# Substitutions at the interface of a nanobody with a bacterial nuclear transport factor 2 family protein

Target sequence: MRTLIVFLFILFTIIQNSFAQNNAGIERAALDYIEGFYEGDTTKIKRSIHPDLSKFGYGRDKKTKKYKKGNSMSYDKAIDFAREVANNPKWAAPKDAVKKIEILDVQDKIACVKLTLYWGIDYLLMTKNDNKWMITKVLWQSVD

Starting nanobody (VHH) sequence: EVQLVESGGGLVQAGGSLRLSCVASGINVVDQLLAWYRQPPGNERDWVATIYFKLIVYADSVKGRFTVSRDNAKNTLYLQMNSLEPEDTATYYCWDFFNKIWGQGTLVTVSS

In silico complex, binder last:
């Protein structure tokens, strides 16, 4: 009886620790993505975004309220943008720009995250390789 | 193939106004990092303004006088230039940061 109860408690604690480590890794990668673009940090972009990145979305027209499909962004274009912001601090997002991270689902190797950002909403698909979470796909819409 | 075509330049008296257009093809202006530059006669190109999503930034020399906007339905970037000064005389260019493409430019001449 007590031995089984102690075993079940230890197993529950191990499961909770693994879940907490995955969530922390996912949040770090999502925050690196946000900060990399907001502040122009190419190191944060490189460690959070998979080189095979697929990113596109929909921009909202301010006057008509209709959406237009935006342009695709490759890994290299993401690095170019972050470098430009790093070299020109006037491009940085406002200091109080929203950085909301909502983890929608976590599996052993994949995760889905919703970001609420200065520019709009990003949905991230993430993968875990060698205990590192990285962003592989971004689908976004602006609030512009 | 990405193309940018500027228009709207001309001769204007000091204190006057002009609106420049940059019509894009091969990209969508809704979310492209686009900028206006200008090249005064005999000088290097100078940065004027940039637009990317909500971010709009101006050079100090044009703040309060120039306004950047876009029309997503016409796939066009605009530069509204008010209170023009002779020092604003230049060829104005549209720039696509991600594709590294320039337009051919439109000449603005501001006379005293």
């Amino acid at each position: 009886m007590r031995t089984l109860i102690v075993f079940l408690f230890i197993l529950f604690t191990i499961i909770q620790n693994s879940f907490a480590q995955n969530n922390a890794g996912i949040e770090r990668a999502a925050l690196d993505y946000i900060e990399g673009f907001y502040e122009g940090d190419t190191t944060k972009i490189k460690r959070s975004i998979h080189p095979d990145l697929s990113k596109f979305g929909y921009g909202r027209d301010k006057k008509t309220k209709k959406y237009k499909k935006g342009n695709s962004m490759s890994y290299d274009k993401a690095i170019d943008f972050a470098r430009e912001v790093a070299n020109n601090p006037k491009w940085a997002a406002p200091k109080d720009a929203v950085k909301k991270i909502e983890i929608l689902d976590v599996q052993d190797k994949i995760a889905c995250v919703k970001l609420t950002l200065y520019w709009g909403i990003d949905y991230l698909l993430m993968t875990k390789n060698d205990n590192k979470w990285m962003i592989t796909k971004v689908l976004w819409q602006s609030v512009d | 193939e990405v193309q940018l075509v500027e228009s709207g330049g001309g001769l204007v008296q000091a204190g006057g106004s002009l609106r420049l257009s940059c019509v894009a093809s091969g990209i969508n202006v809704v979310d492209q990092l686009l900028a206006w530059y200008r090249q005064p006669p005999g000088n290097e190109r100078d940065w004027v303004a940039t637009i990317y999503f909500k971010l709009i930034v101006y050079a100090d020399s044009v703040k309060g006088r120039f306004t950047v906007s876009r029309d997503n339905a016409k796939n066009t970037l605009y530069l509204q230039m008010n209170s023009l000064e002779p020092e604003d005389t230049a060829t104005y260019y549209c720039w696509d940061f991600f594709n590294k493409i320039w337009g051919q430019g439109t000449l603005v001449t501001v006379s005293s």

The site on the target comprised helical residues (K77, F81, E84, K90, W91), strand residues (G59 to D61, K68, K69, W140) and loop residues (G70, N71, A92, P94, Y118, W119). At the start, the binder's CDR1 lay against target G70 and N71, CDR2 against W91, Y118 and W140, and CDR3 along the helix bearing F81. Numbering is sequential along each chain and follows no antibody scheme.

All structures were computed, and each effect came from comparing predicted interfaces, not from measurement. Every substitution was in the binder, and each mutant was compared with the template, meaning the best design up to that point.

## CDR2 near target W140 and Y118

F53Y with F97H was evaluated first, and the predicted verdict was a large loss. In CDR2, F53 had rested against target W140 and S142, whereas tyrosine met W119 and W140. In CDR3, F97 had lain against target D80 and E84, whereas histidine hydrogen-bonded to E84 and touched W91. Binder N72 also lost its hydrogen bond to target D61. These exchanges did not clearly explain so large a drop.

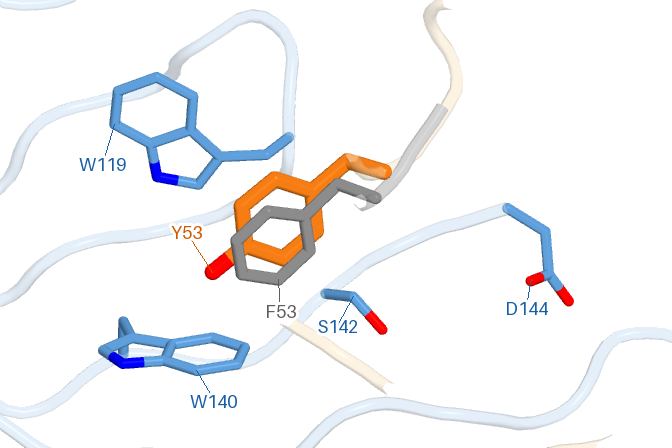
F53Y near target W119, W140, S142 and D144, with the old side chain in gray, the new one in orange and target residues in blue. In every panel, a dashed line is a polar contact in that particular model; the text counts only contacts that most of the models share.

The F53D/V57G mutant looked like a large step backward in the prediction. It could not be placed on the target with confidence, so its contacts were unknown. Plausibly, a charged aspartate was a poor replacement for a ring beside target W140, while glycine removed the CDR2 side chain that had met target K90 and W91.

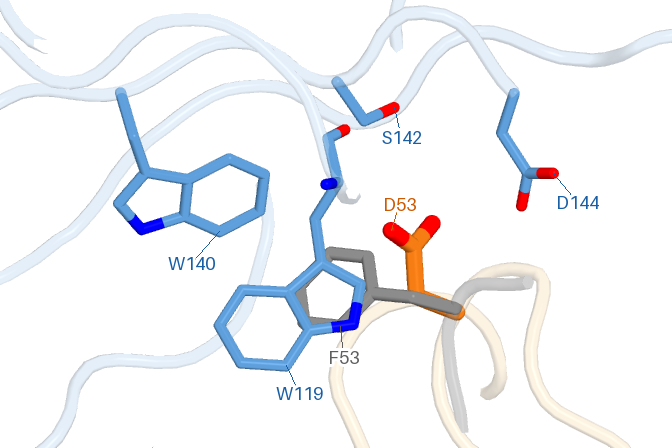
F53D, laid onto the earlier design's pose, near target W119, W140, S142 and D144.

Relative to the template, D31N with F53Y was predicted to be far worse. In CDR1, asparagine preserved the aspartate's hydrogen bonds to target N71 and its contact with G70 and W140. Y53 again met target W119 and W140, and new hydrogen bonds formed to target K68 and D61, so the contacts did not account for the result. Tyrosine's added hydroxyl may have fitted poorly in both mutants carrying it, but F53Y was never tested alone.

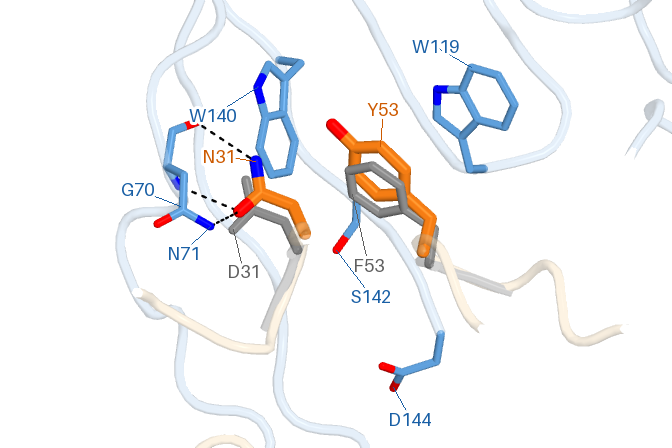
D31N and F53Y with target G70, N71, W119 and W140.

F53H with F97M was assessed as a predicted gain, and the mutant became the template. H53 lay against target W119 and W140, and M97 exchanged the phenylalanine's contact with target D80 for F81 while retaining E84. Binder L33 and T50 gained, respectively, contact and a hydrogen bond with target W91, although a few contacts elsewhere disappeared. A compact ring at 53 and a flexible, nonpolar chain at 97 may have let the binder settle against these aromatic residues, but their contributions could not be separated.

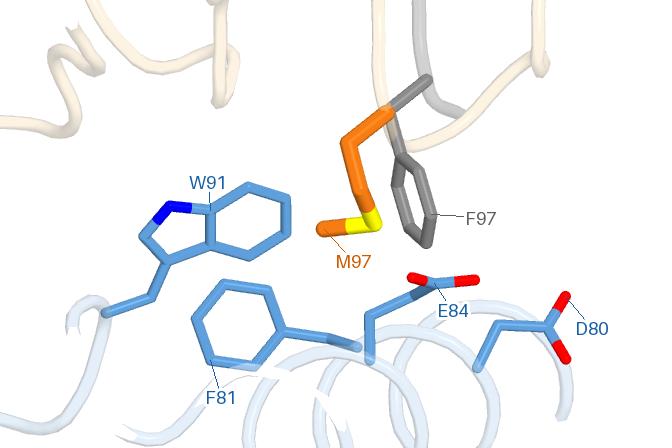
F97M with target D80, F81, E84 and W91.

The K54N mutant looked like an improvement in the model and was carried forward. In the template, this CDR2 lysine had hydrogen-bonded to the backbone of target V143. Asparagine instead bonded to the backbone of target Y118 and rested against that residue, while binder L55 lost contact with target W91. A short, neutral amide probably suited this spot because it could reach the backbone with less loss of freedom than a long lysine.

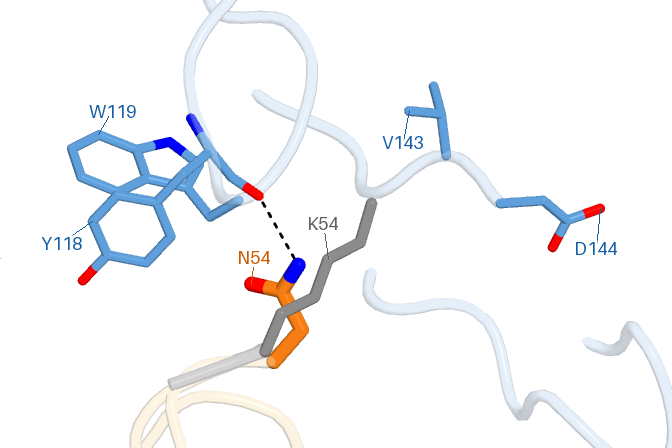
K54N with target Y118, W119, V143 and D144.

## CDR1 and CDR2 around target N71 and W91

For D31L with N54E, the computed verdict was a large loss. L31 touched target G59, G70 and W140 but could not reproduce the aspartate's hydrogen bonds to the side chain and backbone of N71. E54 left target Y118 and formed a salt bridge with K62. Both positions thus gave up their hydrogen-bonding partners, and the new contacts apparently did not compensate.

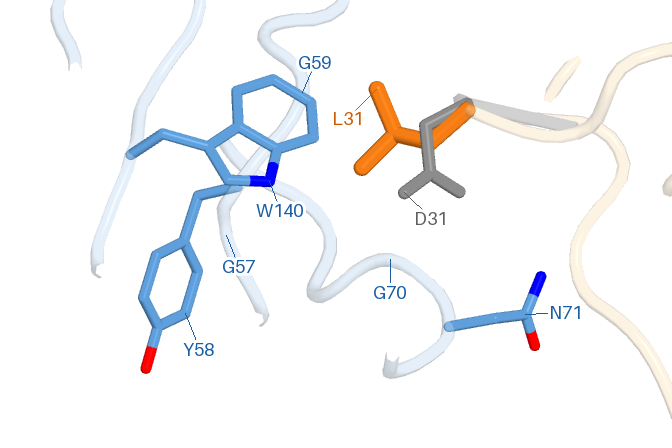
D31L with target G57, Y58, G59, G70, N71 and W140.

The T50Y/N54I mutant appeared to be a large step backward in the prediction. Both CDR2 positions kept their neighbors, target W91 for residue 50 and Y118 for residue 54, but neither kept its hydrogen bond. Binder K100 also lost its salt bridge to target E84. Larger, more hydrophobic side chains seemed to be poor substitutes for this pair of small polar ones.

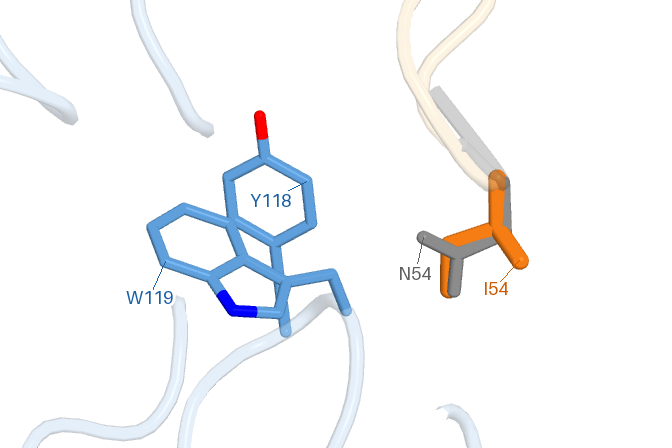
N54I beside target Y118 and W119.

Against the template, T50D with L55W was computed to be far worse, and no reliable arrangement of the complex emerged. T50 had hydrogen-bonded to target W91, and L55, also in CDR2, had lain against target P94 and Y118. A charge beside W91 or a bulky indole in the leucine's space could each have disrupted the fit.

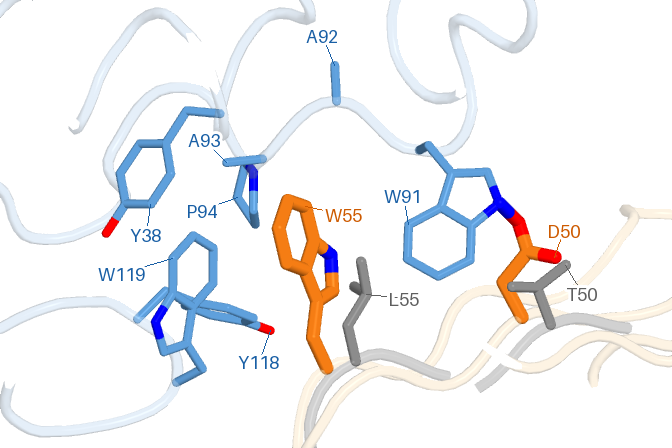
L55W and T50D with target Y38, W91, P94 and Y118.

N28R with D31L was evaluated as a large predicted loss. In CDR1, R28 retained the asparagine's hydrogen bonds to target K69 and N71 and added one to the G70 backbone, but no longer nestled against K68 and G70. L31 spread across target G57 to G59, again without bonding to N71, and binder N54 and L55 lost some contact. Both D31L mutants therefore fared badly, which suggested, without isolating it, a need for polar bonding to N71.

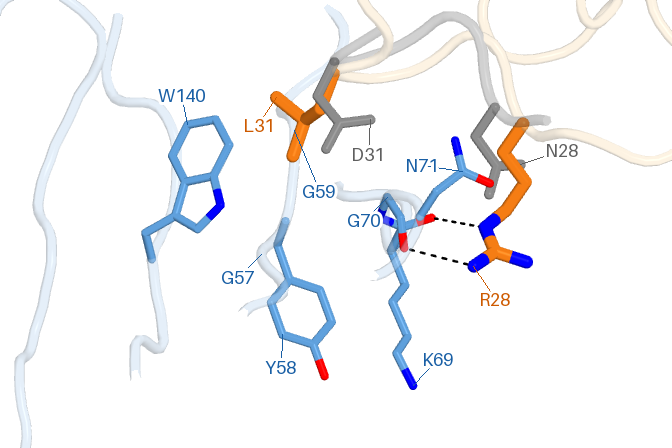
D31L and N28R with target G57 to G59, K69 to N71 and W140.

The N28T mutant looked neutral in the model, and the template was retained. Threonine lost the hydrogen bond to the target K69 backbone, but touched G70 and N71 and kept its own backbone bond to N71. Binder V30 gained contact with target K68 and G70. The bond to K69 thus appeared to be replaceable.

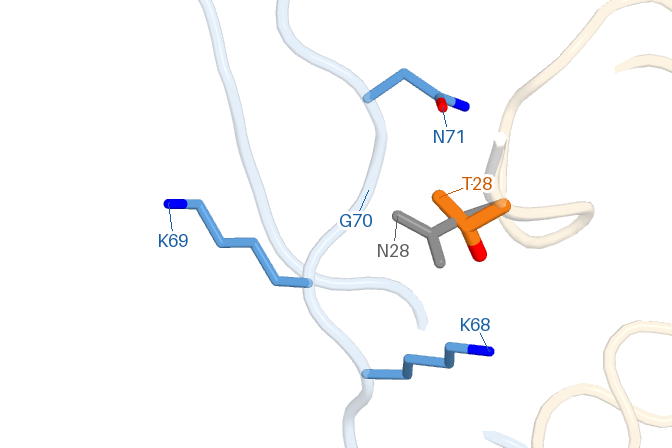
N28T with target K68, K69, G70 and N71.

## Residues around the target F81 helix

Compared with the template, N54D with F98I was predicted to be equivalent and was not adopted. D54 traded the interactions with target Y118 for a salt bridge to K62. In CDR3, F98 had touched target M73, K77 and F81, whereas isoleucine touched K77, D80 and F81. Unless the two effects canceled, neither the bond to Y118 nor the ring at 98 was indispensable.

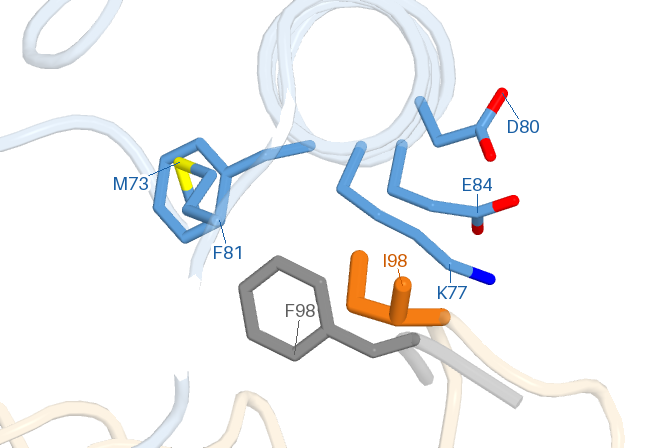
F98I with target M73, K77, D80, F81 and E84.

For I27L with F98G, the predicted verdict was a gain, and this mutant became the template. Residue 27 in CDR1 only grazed target N71, both before and after. G98 gave up the phenylalanine's contacts, apart from a faint one with target K77, while binder Y52 gained contact with target Y118 and binder K100 with E84. Removing the ring may have let neighboring residues seat better, although a contribution from I27L could not be excluded.

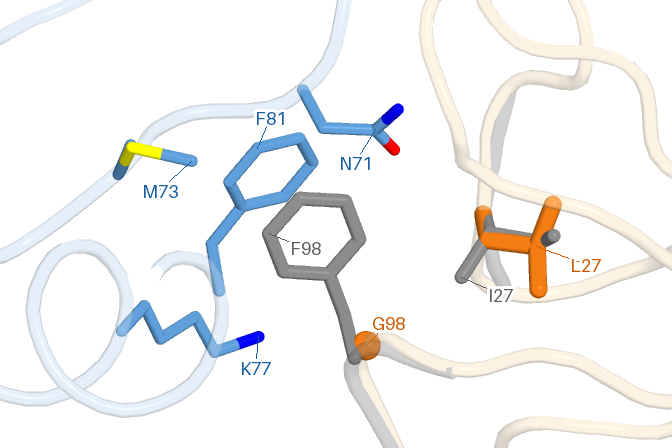
F98G and I27L with target N71, M73, K77 and F81.

The L33N mutant looked like a large step backward in the model. This CDR1 leucine had lain against both target F81 and W91. Asparagine instead hydrogen-bonded to target N71, the binder shifted position, and the contacts just gained by binder Y52 and K100 disappeared. The two aromatic rings probably favored a nonpolar partner, for which a new hydrogen bond was no substitute.

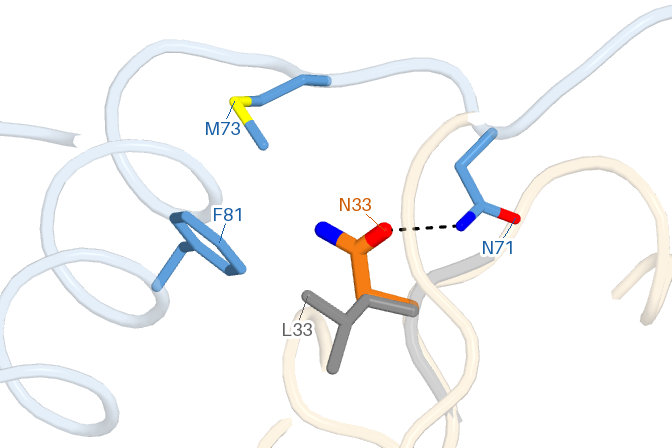
L33N near target N71, M73 and F81, with the old binder laid onto the new pose.

## CDR2 beside target K90 to P94

Relative to the template, L33N with V57K was predicted to be worse. Here N33 stayed against target F81 and W91, but binder T50 lost its hydrogen bond to W91. V57 had only brushed target K90 and W91, whereas lysine hydrogen-bonded to the backbone of K90 and A92. Those bonds may have softened the penalty seen with L33N alone, but an amide still seemed to suit the aromatic pair less well than leucine.

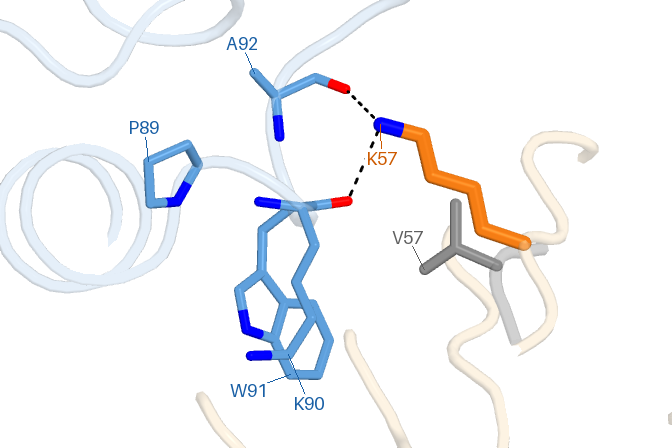
V57K with target P89, K90, W91 and A92.

L55M was assessed as neutral in the prediction and was not retained. Methionine kept the leucine's contacts with target W91 and Y118 but lost P94, and binder Y52 lost contact with target Y118. The position appeared to tolerate another nonpolar side chain of similar size.

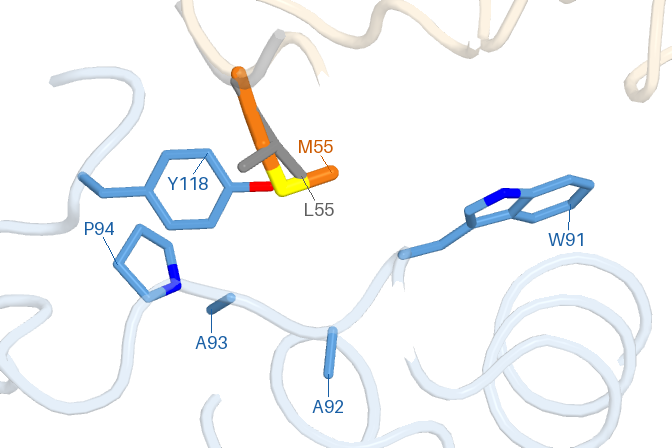
L55M with target W91, A92, A93, P94 and Y118.

The L55M/V57K mutant looked no different from the template in predicted binding and was not adopted. M55 met target W91, P94 and Y118, as leucine had, and K57 again bonded to the backbone of target K90 and A92. A close approach between the like charges of binder D71 and target D61 also disappeared. These apparently favorable changes brought no net benefit, perhaps because fixing a flexible lysine in place offset its bonds.

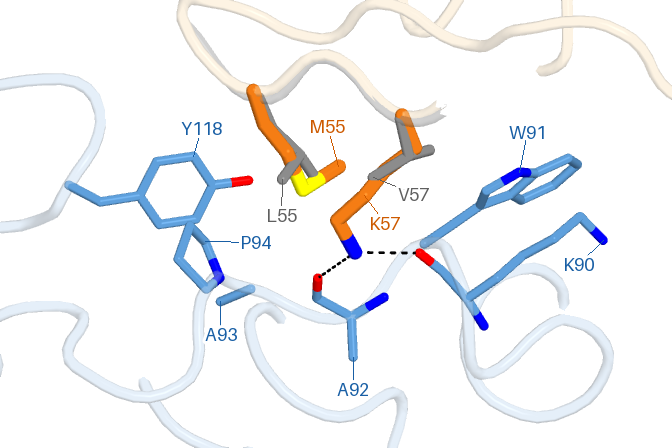
L55M and V57K with target K90, W91, A92, P94 and Y118.

## The complete interface

The best design overall carried I27L, F53H, K54N, F97M and F98G. It was predicted to be far better than the starting nanobody, and its interface was modelled with confidence.

Final nanobody sequence: EVQLVESGGGLVQAGGSLRLSCVASGLNVVDQLLAWYRQPPGNERDWVATIYHNLIVYADSVKGRFTVSRDNAKNTLYLQMNSLEPEDTATYYCWDMGNKIWGQGTLVTVSS

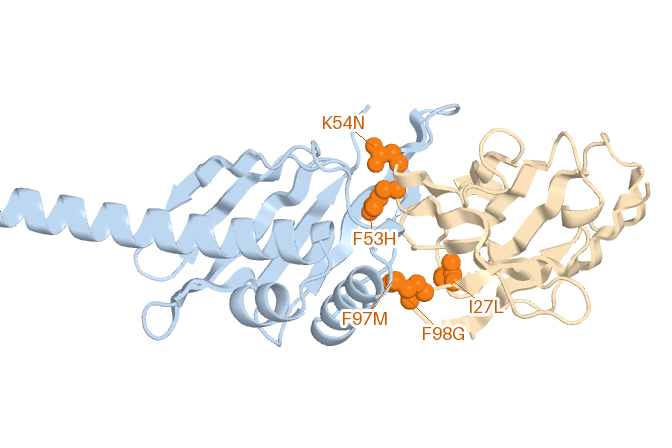
The whole final complex, with the target in pale blue, the binder in pale orange and the side chains that differ from the start as orange spheres.

The predictions favored a binder that paired nonpolar contact on the target's aromatic residues with short polar side chains at its loops. The clearest preferences, from single substitutions, were for leucine over asparagine at binder position 33, against target F81 and W91, and for asparagine over lysine at 54, beside Y118. Leucine or methionine served at 55, and asparagine or threonine at 28. Evidence from paired substitutions favored aspartate at 31 for bonding to target N71, threonine at 50 beside W91, histidine at 53 against W119 and W140, methionine at 97 against F81 and E84, and glycine at 98, where no large side chain seemed necessary.

The predictions argued against a polar amide at 33 and, less conclusively, against leucine or asparagine at 31, tyrosine or aspartate at 50 or 53, and tryptophan at 55. Added hydrogen bonds or salt bridges did not by themselves signal a better design, particularly where they displaced contacts with target N71, F81 or W91.